User: The target is an ABM domain-containing protein from Pseudomonadota.

Target sequence: MSDQVAFIVYLPAKPERFAETRERLLDVVHQMSAEPDFVNTWVHQLQDEPNTLVLYETWNCSKEDFIARHLSKPYRQQYEKLLPQLLASERRIEFLDVIESYPVRREV

Starting nanobody, numbered sequentially along the chain: QLQLVESGGGLVQAGGSLRLSCTASGSTGDMGWFRQGPGKEREFVAYINGDGTKKYYADSVKGRFTISRDNAKNTLYLQMNSLKSEDTAVYYCAAFDSRLLRIYVWGKGTRVTVSS

Predicted structure:
Amino acid sequence: MSDQVAFIVYLPAKPERFAETRERLLDVVHQMSAEPDFVNTWVHQLQDEPNTLVLYETWNCSKEDFIARHLSKPYRQQYEKLLPQLLASERRIEFLDVIESYPVRREV
Amino acid sequence: QLQLVESGGGLVQAGGSLRLSCTASGSTGDMGWFRQGPGKEREFVAYINGDGTKKYYADSVKGRFTISRDNAKNTLYLQMNSLKSEDTAVYYCAAFDSRLLRIYVWGKGTRVTVSS
Repeated sequence: MSDQVAFIVYLPAKPERFAETRERLLDVVHQMSAEPDFVNTWVHQLQDEPNTLVLYETWNCSKEDFIARHLSKPYRQQYEKLLPQLLASERRIEFLDVIESYPVRREV
Repeated sequence: QLQLVESGGGLVQAGGSLRLSCTASGSTGDMGWFRQGPGKEREFVAYINGDGTKKYYADSVKGRFTISRDNAKNTLYLQMNSLKSEDTAVYYCAAFDSRLLRIYVWGKGTRVTVSS
């Protein structure tokens, strides 16, 4: 198995900018999903902080490889430029090691 | 306000070597080198984490370029060996915020020209 990185991203949008933040995030996620090392991304809204979007992402690359190669992708440039204006506070990221995933491999 | 200043660019013959430097005005975490060739988009060259223990290179430069850093001097280096004409570009250093997954500062660039 090649290197894999998982992480959780918290995006606390300004209340008046939530809809725009969600729209721009989903556009980036859509384009990310076509990358060869993309595994999955789950996009959530926190129930108790409804202006906060939360992503759980998994990629078939190392953390450093993700940082070096994927942050500068053209389709991220406008999103990254605008993000400080869209968020009420800085995004937070928690990097994770995968212990196990469920469901386990499906057999046909 | 963090500033990054590159130096060490110049004219060099193919097969030659150059060493680029990037001096930061303060402490930095992860850093990298990028380049922009004539008529091309800026592309990734090399990356180094904050303590210098992890390094990554674009396939086009692996084995020829070496990234390093001296944190006591707030300086990032790129040793470029076996230079080719396709290495001609303006080279930029960049500072990453790995906690925010963002490039937050770019240098002004230093020009490298590789002649045949």

Reply: Every structure and binding outcome here is a computer prediction, not a measurement.

User: The starting nanobody is the baseline, and it has no reliable pose to show what its Tyr47 and Leu100 touch. Does Y47V+L100D sacrifice predicted binding strength?

Reply: No, predicted strength is about the same. The mutant cannot be placed reliably either, and neither mutation is kept.

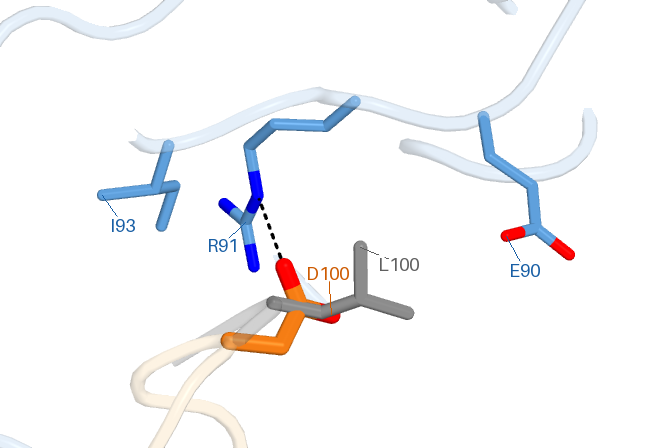
L100D is shown with target Glu90, Arg91 and Ile93, the old side chain in gray, the new one in orange and target residues in blue. Throughout, dashed lines are the polar contacts of just the one model drawn; the discussion ignores those that don't recur across predictions.

User: Binder Leu101 likewise has no dependable contacts. True or false: L101D would outperform the baseline in predicted binding.

Reply: False, it is expected to underperform. The pose stays uncertain, though the result may mean that a charge suits this position less than leucine does.

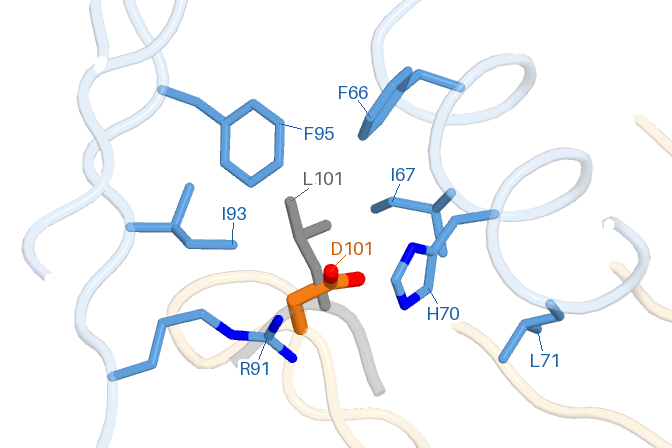
L101D is shown with target residues including Phe66, Ile67, Ile93 and Phe95.

User: What happens to predicted binding with I103S, where the partners of binder Ile103 are also unknown?

Reply: It gets weaker. Losing hydrophobic surface could be the cause, but there is no trustworthy pose to confirm that.

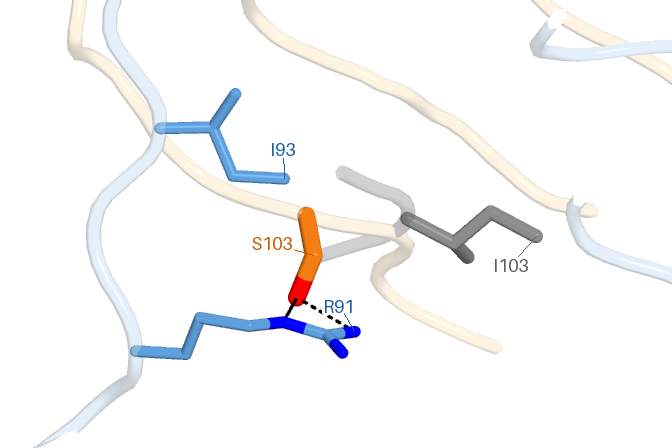
I103S is shown with target Arg91 and Ile93, the old binder laid onto the new pose.

User: Back at the binder's unplaced Leu101, does L101Y cost predicted strength?

Reply: Yes, predicted strength drops, and the pose remains unresolved. With both aspartate and tyrosine falling short, the position may prefer a medium-sized aliphatic side chain.

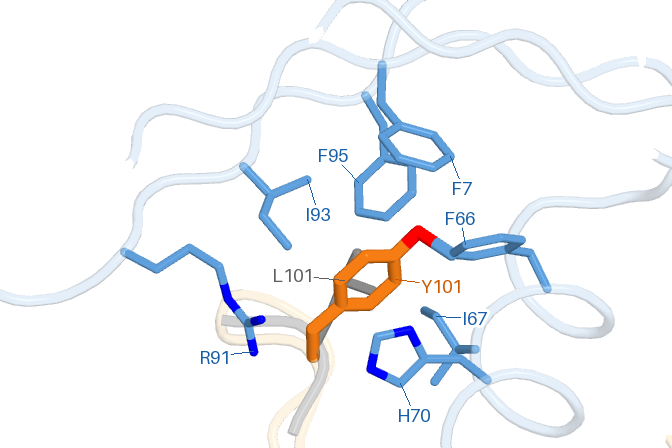
L101Y is shown with target residues including Phe7, Phe66, Ile67 and Phe95.

User: Binder Arg102 has no established partners. True or false: R102W would beat the baseline in modelled binding.

Reply: False, the two are predicted to tie. Tryptophan brings no settled pose, so contacts cannot explain the result.

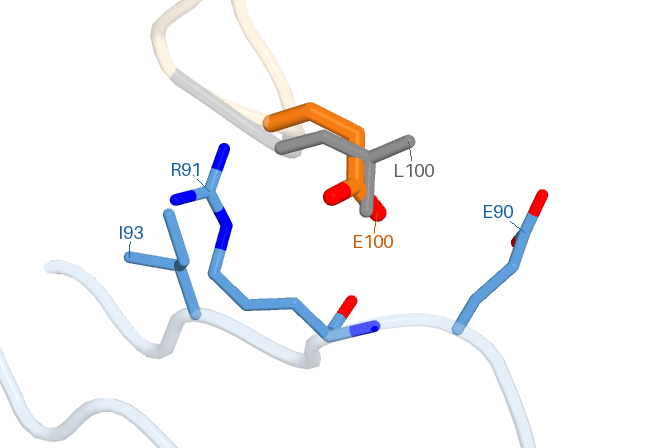
R102W is shown with target Leu71, Glu80, Pro84 and Arg91.

User: What happens if we go with L100E, replacing the binder's still unplaced Leu100?

Reply: Predicted binding is roughly unchanged, so the baseline stays. This mutant does have a credible pose, in which binder Glu100 makes a backbone hydrogen bond to target Arg91 but lies near target Glu90. Repulsion between the two acids may offset the bond.

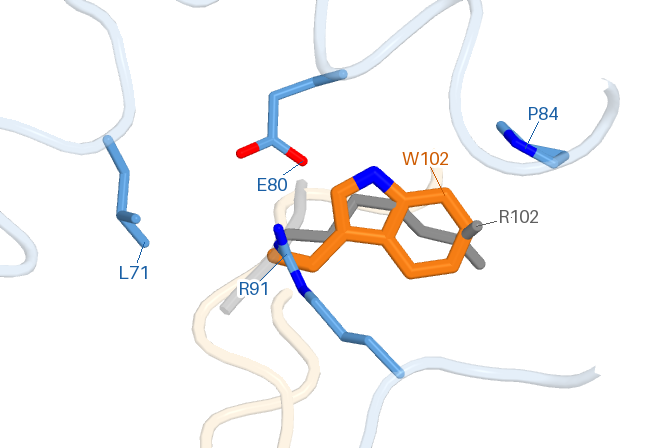
L100E is shown with target Glu90, Arg91 and Ile93.

User: No contacts can be assigned to binder Tyr56 in the baseline. Does Y56R sacrifice predicted strength?

Reply: No, predicted strength improves greatly, and this mutant becomes the baseline. Binder Arg56 forms a salt bridge with Asp65 and rests against Ala68, both on a target helix. Its long, positive side chain probably anchors the nanobody through a charge pair that tyrosine cannot make.

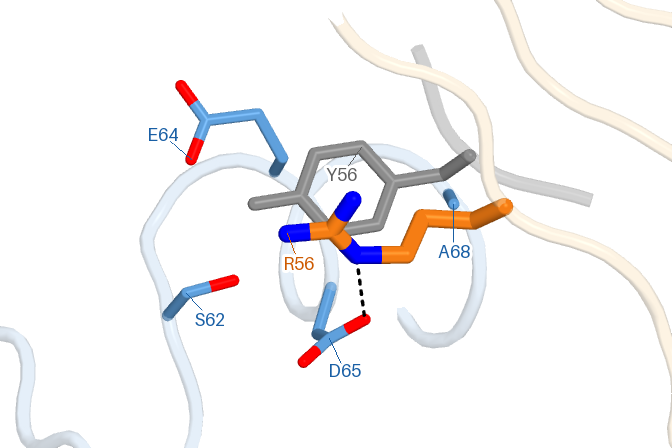
Y56R is shown with target Ser62, Glu64, Asp65 and Ala68.

User: Binder Tyr47 now lies against target Glu64, Ile67 and Ala68. True or false: Y47K would be predicted to outperform the baseline.

Reply: False, it is predicted to bind less well, and in a different pose. Binder Lys47 touches target Glu64 but sits near target Lys63. Losing the ring's broad contact and bringing two positive charges together are plausible causes.

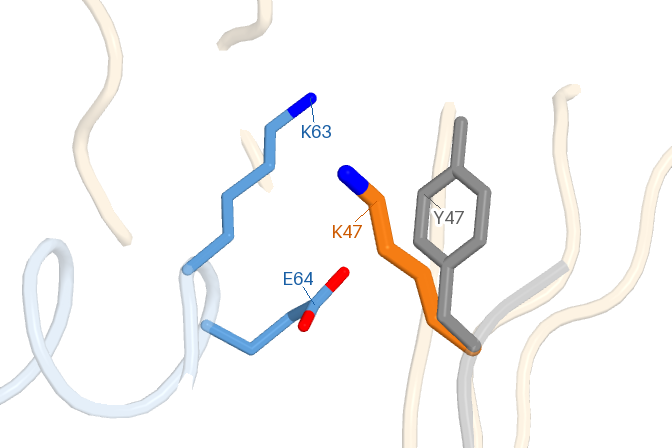
Y47K is shown with target Lys63 and Glu64, the old binder laid onto the new pose.

User: Binder Arg99 grazes target Ile93 and Phe95, while binder Leu100 leans on target Glu90 and makes a backbone hydrogen bond to Arg91. What happens with R99K+L100D?

Reply: Predicted binding improves, and both mutations join Y56R in the baseline. Lys99 grazes the same residues, while Asp100 keeps the backbone bond and adds a salt bridge to target Arg91. Meanwhile, binder Leu101 loses its backbone bond to target Arg91, and binder Arg102 its salt bridge to target Glu90. The new charge pair may outweigh those losses, but neither mutation is tested alone, so the credit belongs to the pair.

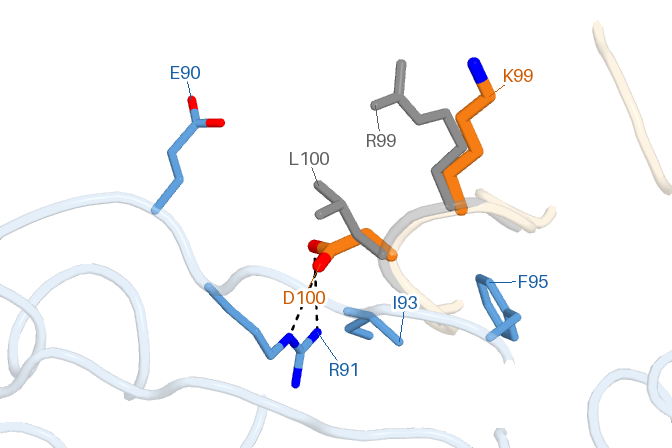
R99K+L100D is shown with target Glu90, Arg91, Ile93 and Phe95.

User: Binder Arg56 holds its salt bridge to target Asp65. Does reverting it with R56Y give up predicted strength?

Reply: Yes, a great deal of predicted strength is lost, along with any reliable pose. This supports reading Arg56 as an anchor, still needed with Lys99 and Asp100 present.

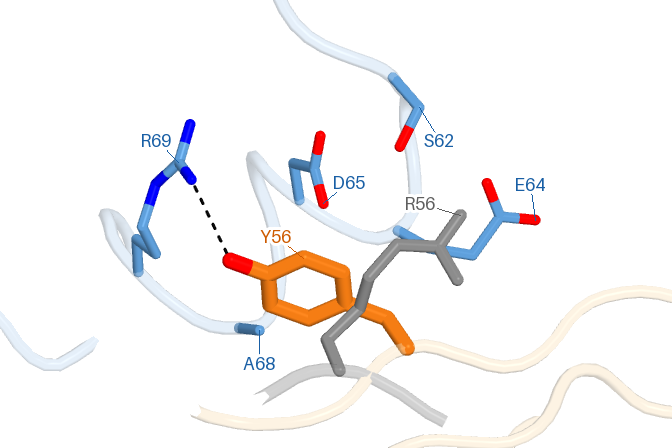
R56Y is shown with target Ser62, Glu64, Asp65, Ala68 and Arg69.

User: Binder Ile103 sits against target Leu71 and Ser72. True or false: I103L would surpass the baseline in computed binding.

Reply: False, it is predicted to do far worse. Leu103 still meets target Ser72 but not Leu71, and binder Trp106 loses its contact with Ser72. Since the two side chains are isomers, the fit probably depends on where they branch.

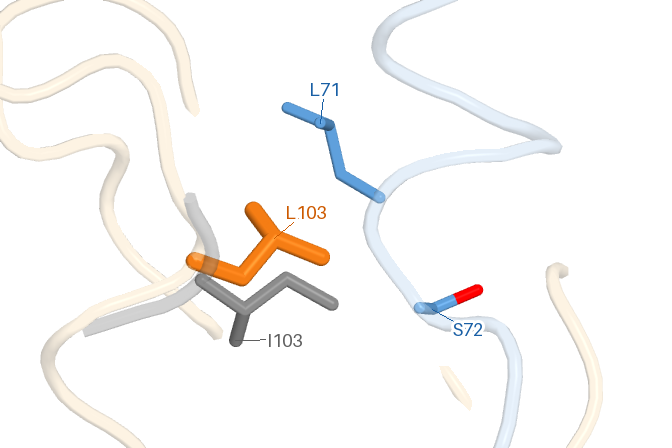
I103L is shown with target Leu71 and Ser72.

User: Binder Lys54 lies along target Glu64 and forms a salt bridge with it. What does K54S do to binding?

Reply: Very little in the prediction, so Lys54 stays. Ser54 hydrogen-bonds to target Glu64, and binder Arg56 gains a salt bridge to that same glutamate, which likely compensates for the missing lysine.

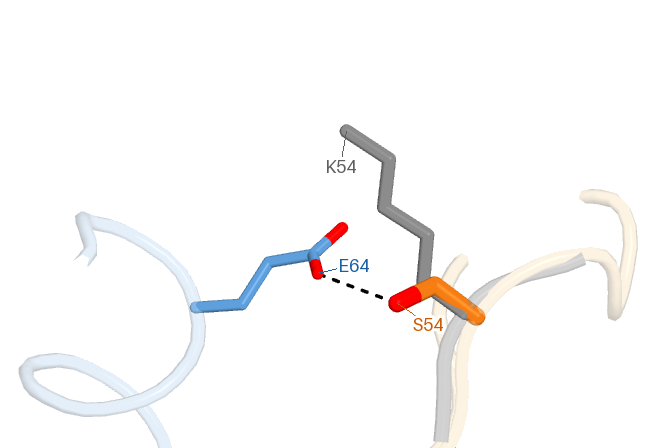
K54S is shown with target Glu64.

User: Binder Arg102 is close to another positive residue, target Arg91. Does R102Y sacrifice predicted strength?

Reply: Yes, modelled binding weakens. Tyr102 only brushes target Leu71, Glu80 and Arg91, and binder Asp100 loses its salt bridge to Arg91. That loss may cost more than removing the like charge gains.

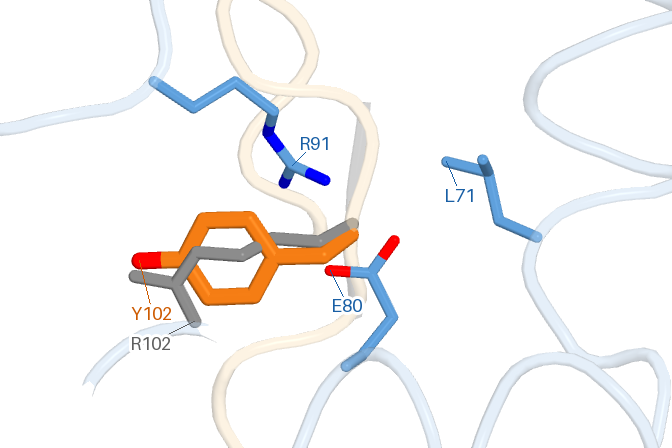
R102Y is shown with target Leu71, Glu80 and Arg91.

User: Binder Tyr47 covers target Glu64, Ile67 and Ala68. True or false: Y47L would outperform the baseline in predicted binding.

Reply: False, it is expected to underperform. Leu47 reaches target Ile67 and Ala68 but not Glu64. Binder Trp106 gains packing and a hydrogen bond with target Gln77, yet binder Lys54 and Phe96 no longer nestle against target Glu64 and Leu71, respectively. As lysine also falls short, the broad tyrosine ring seems to seat the binder better on this helix.

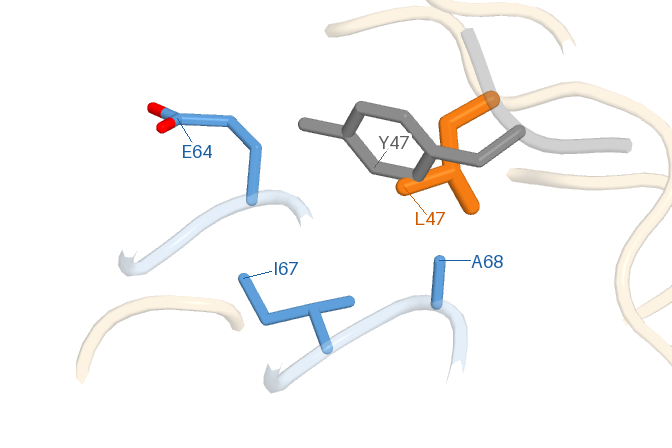
Y47L is shown with target Glu64, Ile67 and Ala68.

User: What happens if R102E reverses the charge of binder Arg102, next to target Arg91?

Reply: Predicted binding gets much weaker. Glu102 does form a salt bridge with target Arg91, but binder Phe96 loses contact with target Leu71. A second acid near binder Asp100 might disturb the loop, although the contacts do not fully explain so large a drop.

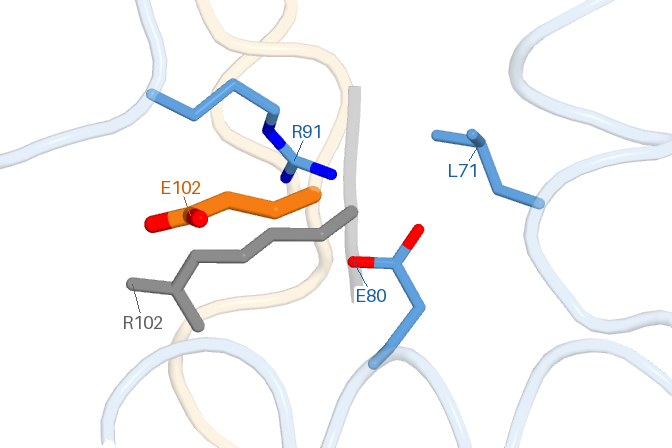
R102E is shown with target Leu71, Glu80 and Arg91.

User: Binder Lys54 pairs with target Glu64, and binder Leu101 is tucked among target Phe7, Phe66, Ile67, Ile93 and Phe95. Does K54N+L101F cost predicted strength?

Reply: Yes, predicted strength falls sharply, and no dependable pose remains. Phenylalanine may be too bulky for that hydrophobic pocket, in line with L101Y, but asparagine also removes a charge, so neither mutation can be blamed alone.

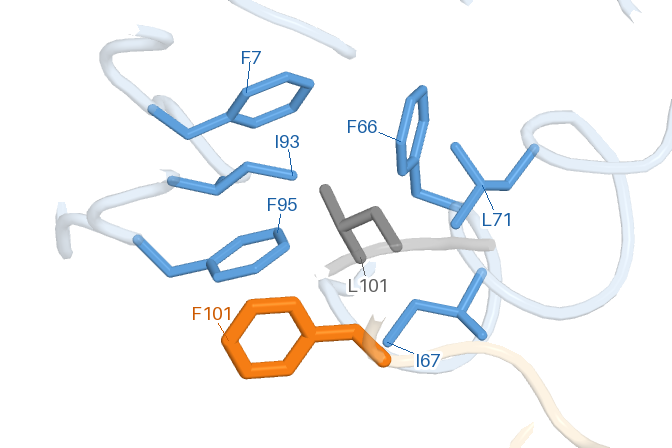
L101F is shown with target Phe7, Phe66, Ile67, Leu71, Ile93 and Phe95.

User: Binder Arg102 still neighbours target Arg91. True or false: R102D would beat the baseline in modelled binding.

Reply: False, it is predicted to fall far short, and its placement becomes uncertain. Both acids do much worse here, perhaps because they crowd negative charge beside binder Asp100. Tyrosine's smaller loss suggests that arginine also helps hold the loop in position in this baseline.

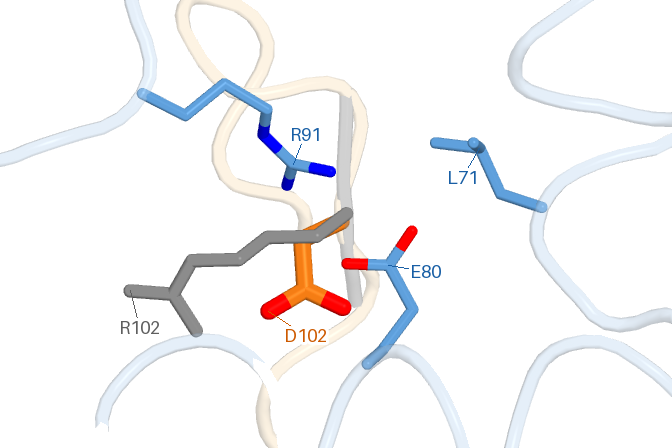
R102D is shown with target Leu71, Glu80 and Arg91.

User: Binder Ser98 makes only glancing contact with target Lys63, Ile67 and Phe95. What happens if we go with S98A?

Reply: Predicted binding improves, and the mutation is kept. Ala98 skims the same residues, so the contacts do not explain the gain. Possibly, removing a hydroxyl beside a largely hydrophobic patch lowers the cost of shedding water.

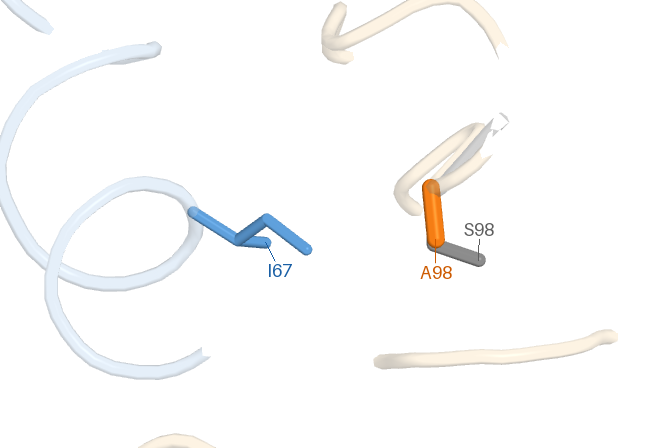
S98A is shown with target Ile67.

User: Which design comes out best overall?

Reply: The nanobody carrying Y56R+S98A+R99K+L100D, which has a confidently modelled interface and is predicted to bind far better than the start.

Its sequence: QLQLVESGGGLVQAGGSLRLSCTASGSTGDMGWFRQGPGKEREFVAYINGDGTKKRYADSVKGRFTISRDNAKNTLYLQMNSLKSEDTAVYYCAAFDAKDLRIYVWGKGTRVTVSS

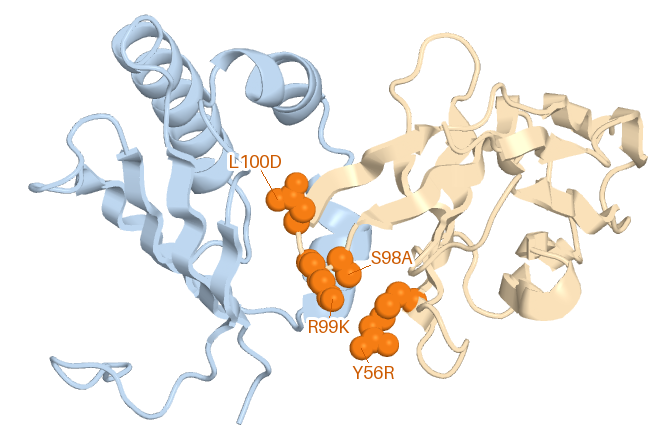
The whole final complex is shown with the target in pale blue, the binder in pale orange and the side chains that differ from the start as orange spheres.

User: What does this target want from a binder?

Reply: The predictions favor a closely fitted hydrophobic centre flanked by charge pairs. The clearest preference is arginine at binder position 56, facing target Asp65. Nearby, binder position 54 can meet target Glu64 with either lysine or serine. Binder Asp100 pairs with target Arg91 and is favored together with Lys99, while alanine is preferred to serine at binder position 98.

In the centre, the predictions favor binder Leu101 in the pocket of target Phe7, Phe66, Ile67, Ile93 and Phe95, binder Ile103 against target Leu71 and Ser72, and the ring of binder Tyr47 across target Glu64, Ile67 and Ala68. The binder's aromatic Phe34, Phe44, Phe96 and Trp106 add packing along the target from Ile67 to Ser72, and binder Tyr57 makes a backbone hydrogen bond to target Arg69, though no mutant tests these positions.

The predictions argue against returning to tyrosine at binder position 56, lysine or leucine at 47, aspartate or tyrosine at 101, and serine or even leucine at 103. With Asp100 present, they also favor keeping Arg102 and especially avoiding acids there, however inviting a salt bridge to target Arg91 looks.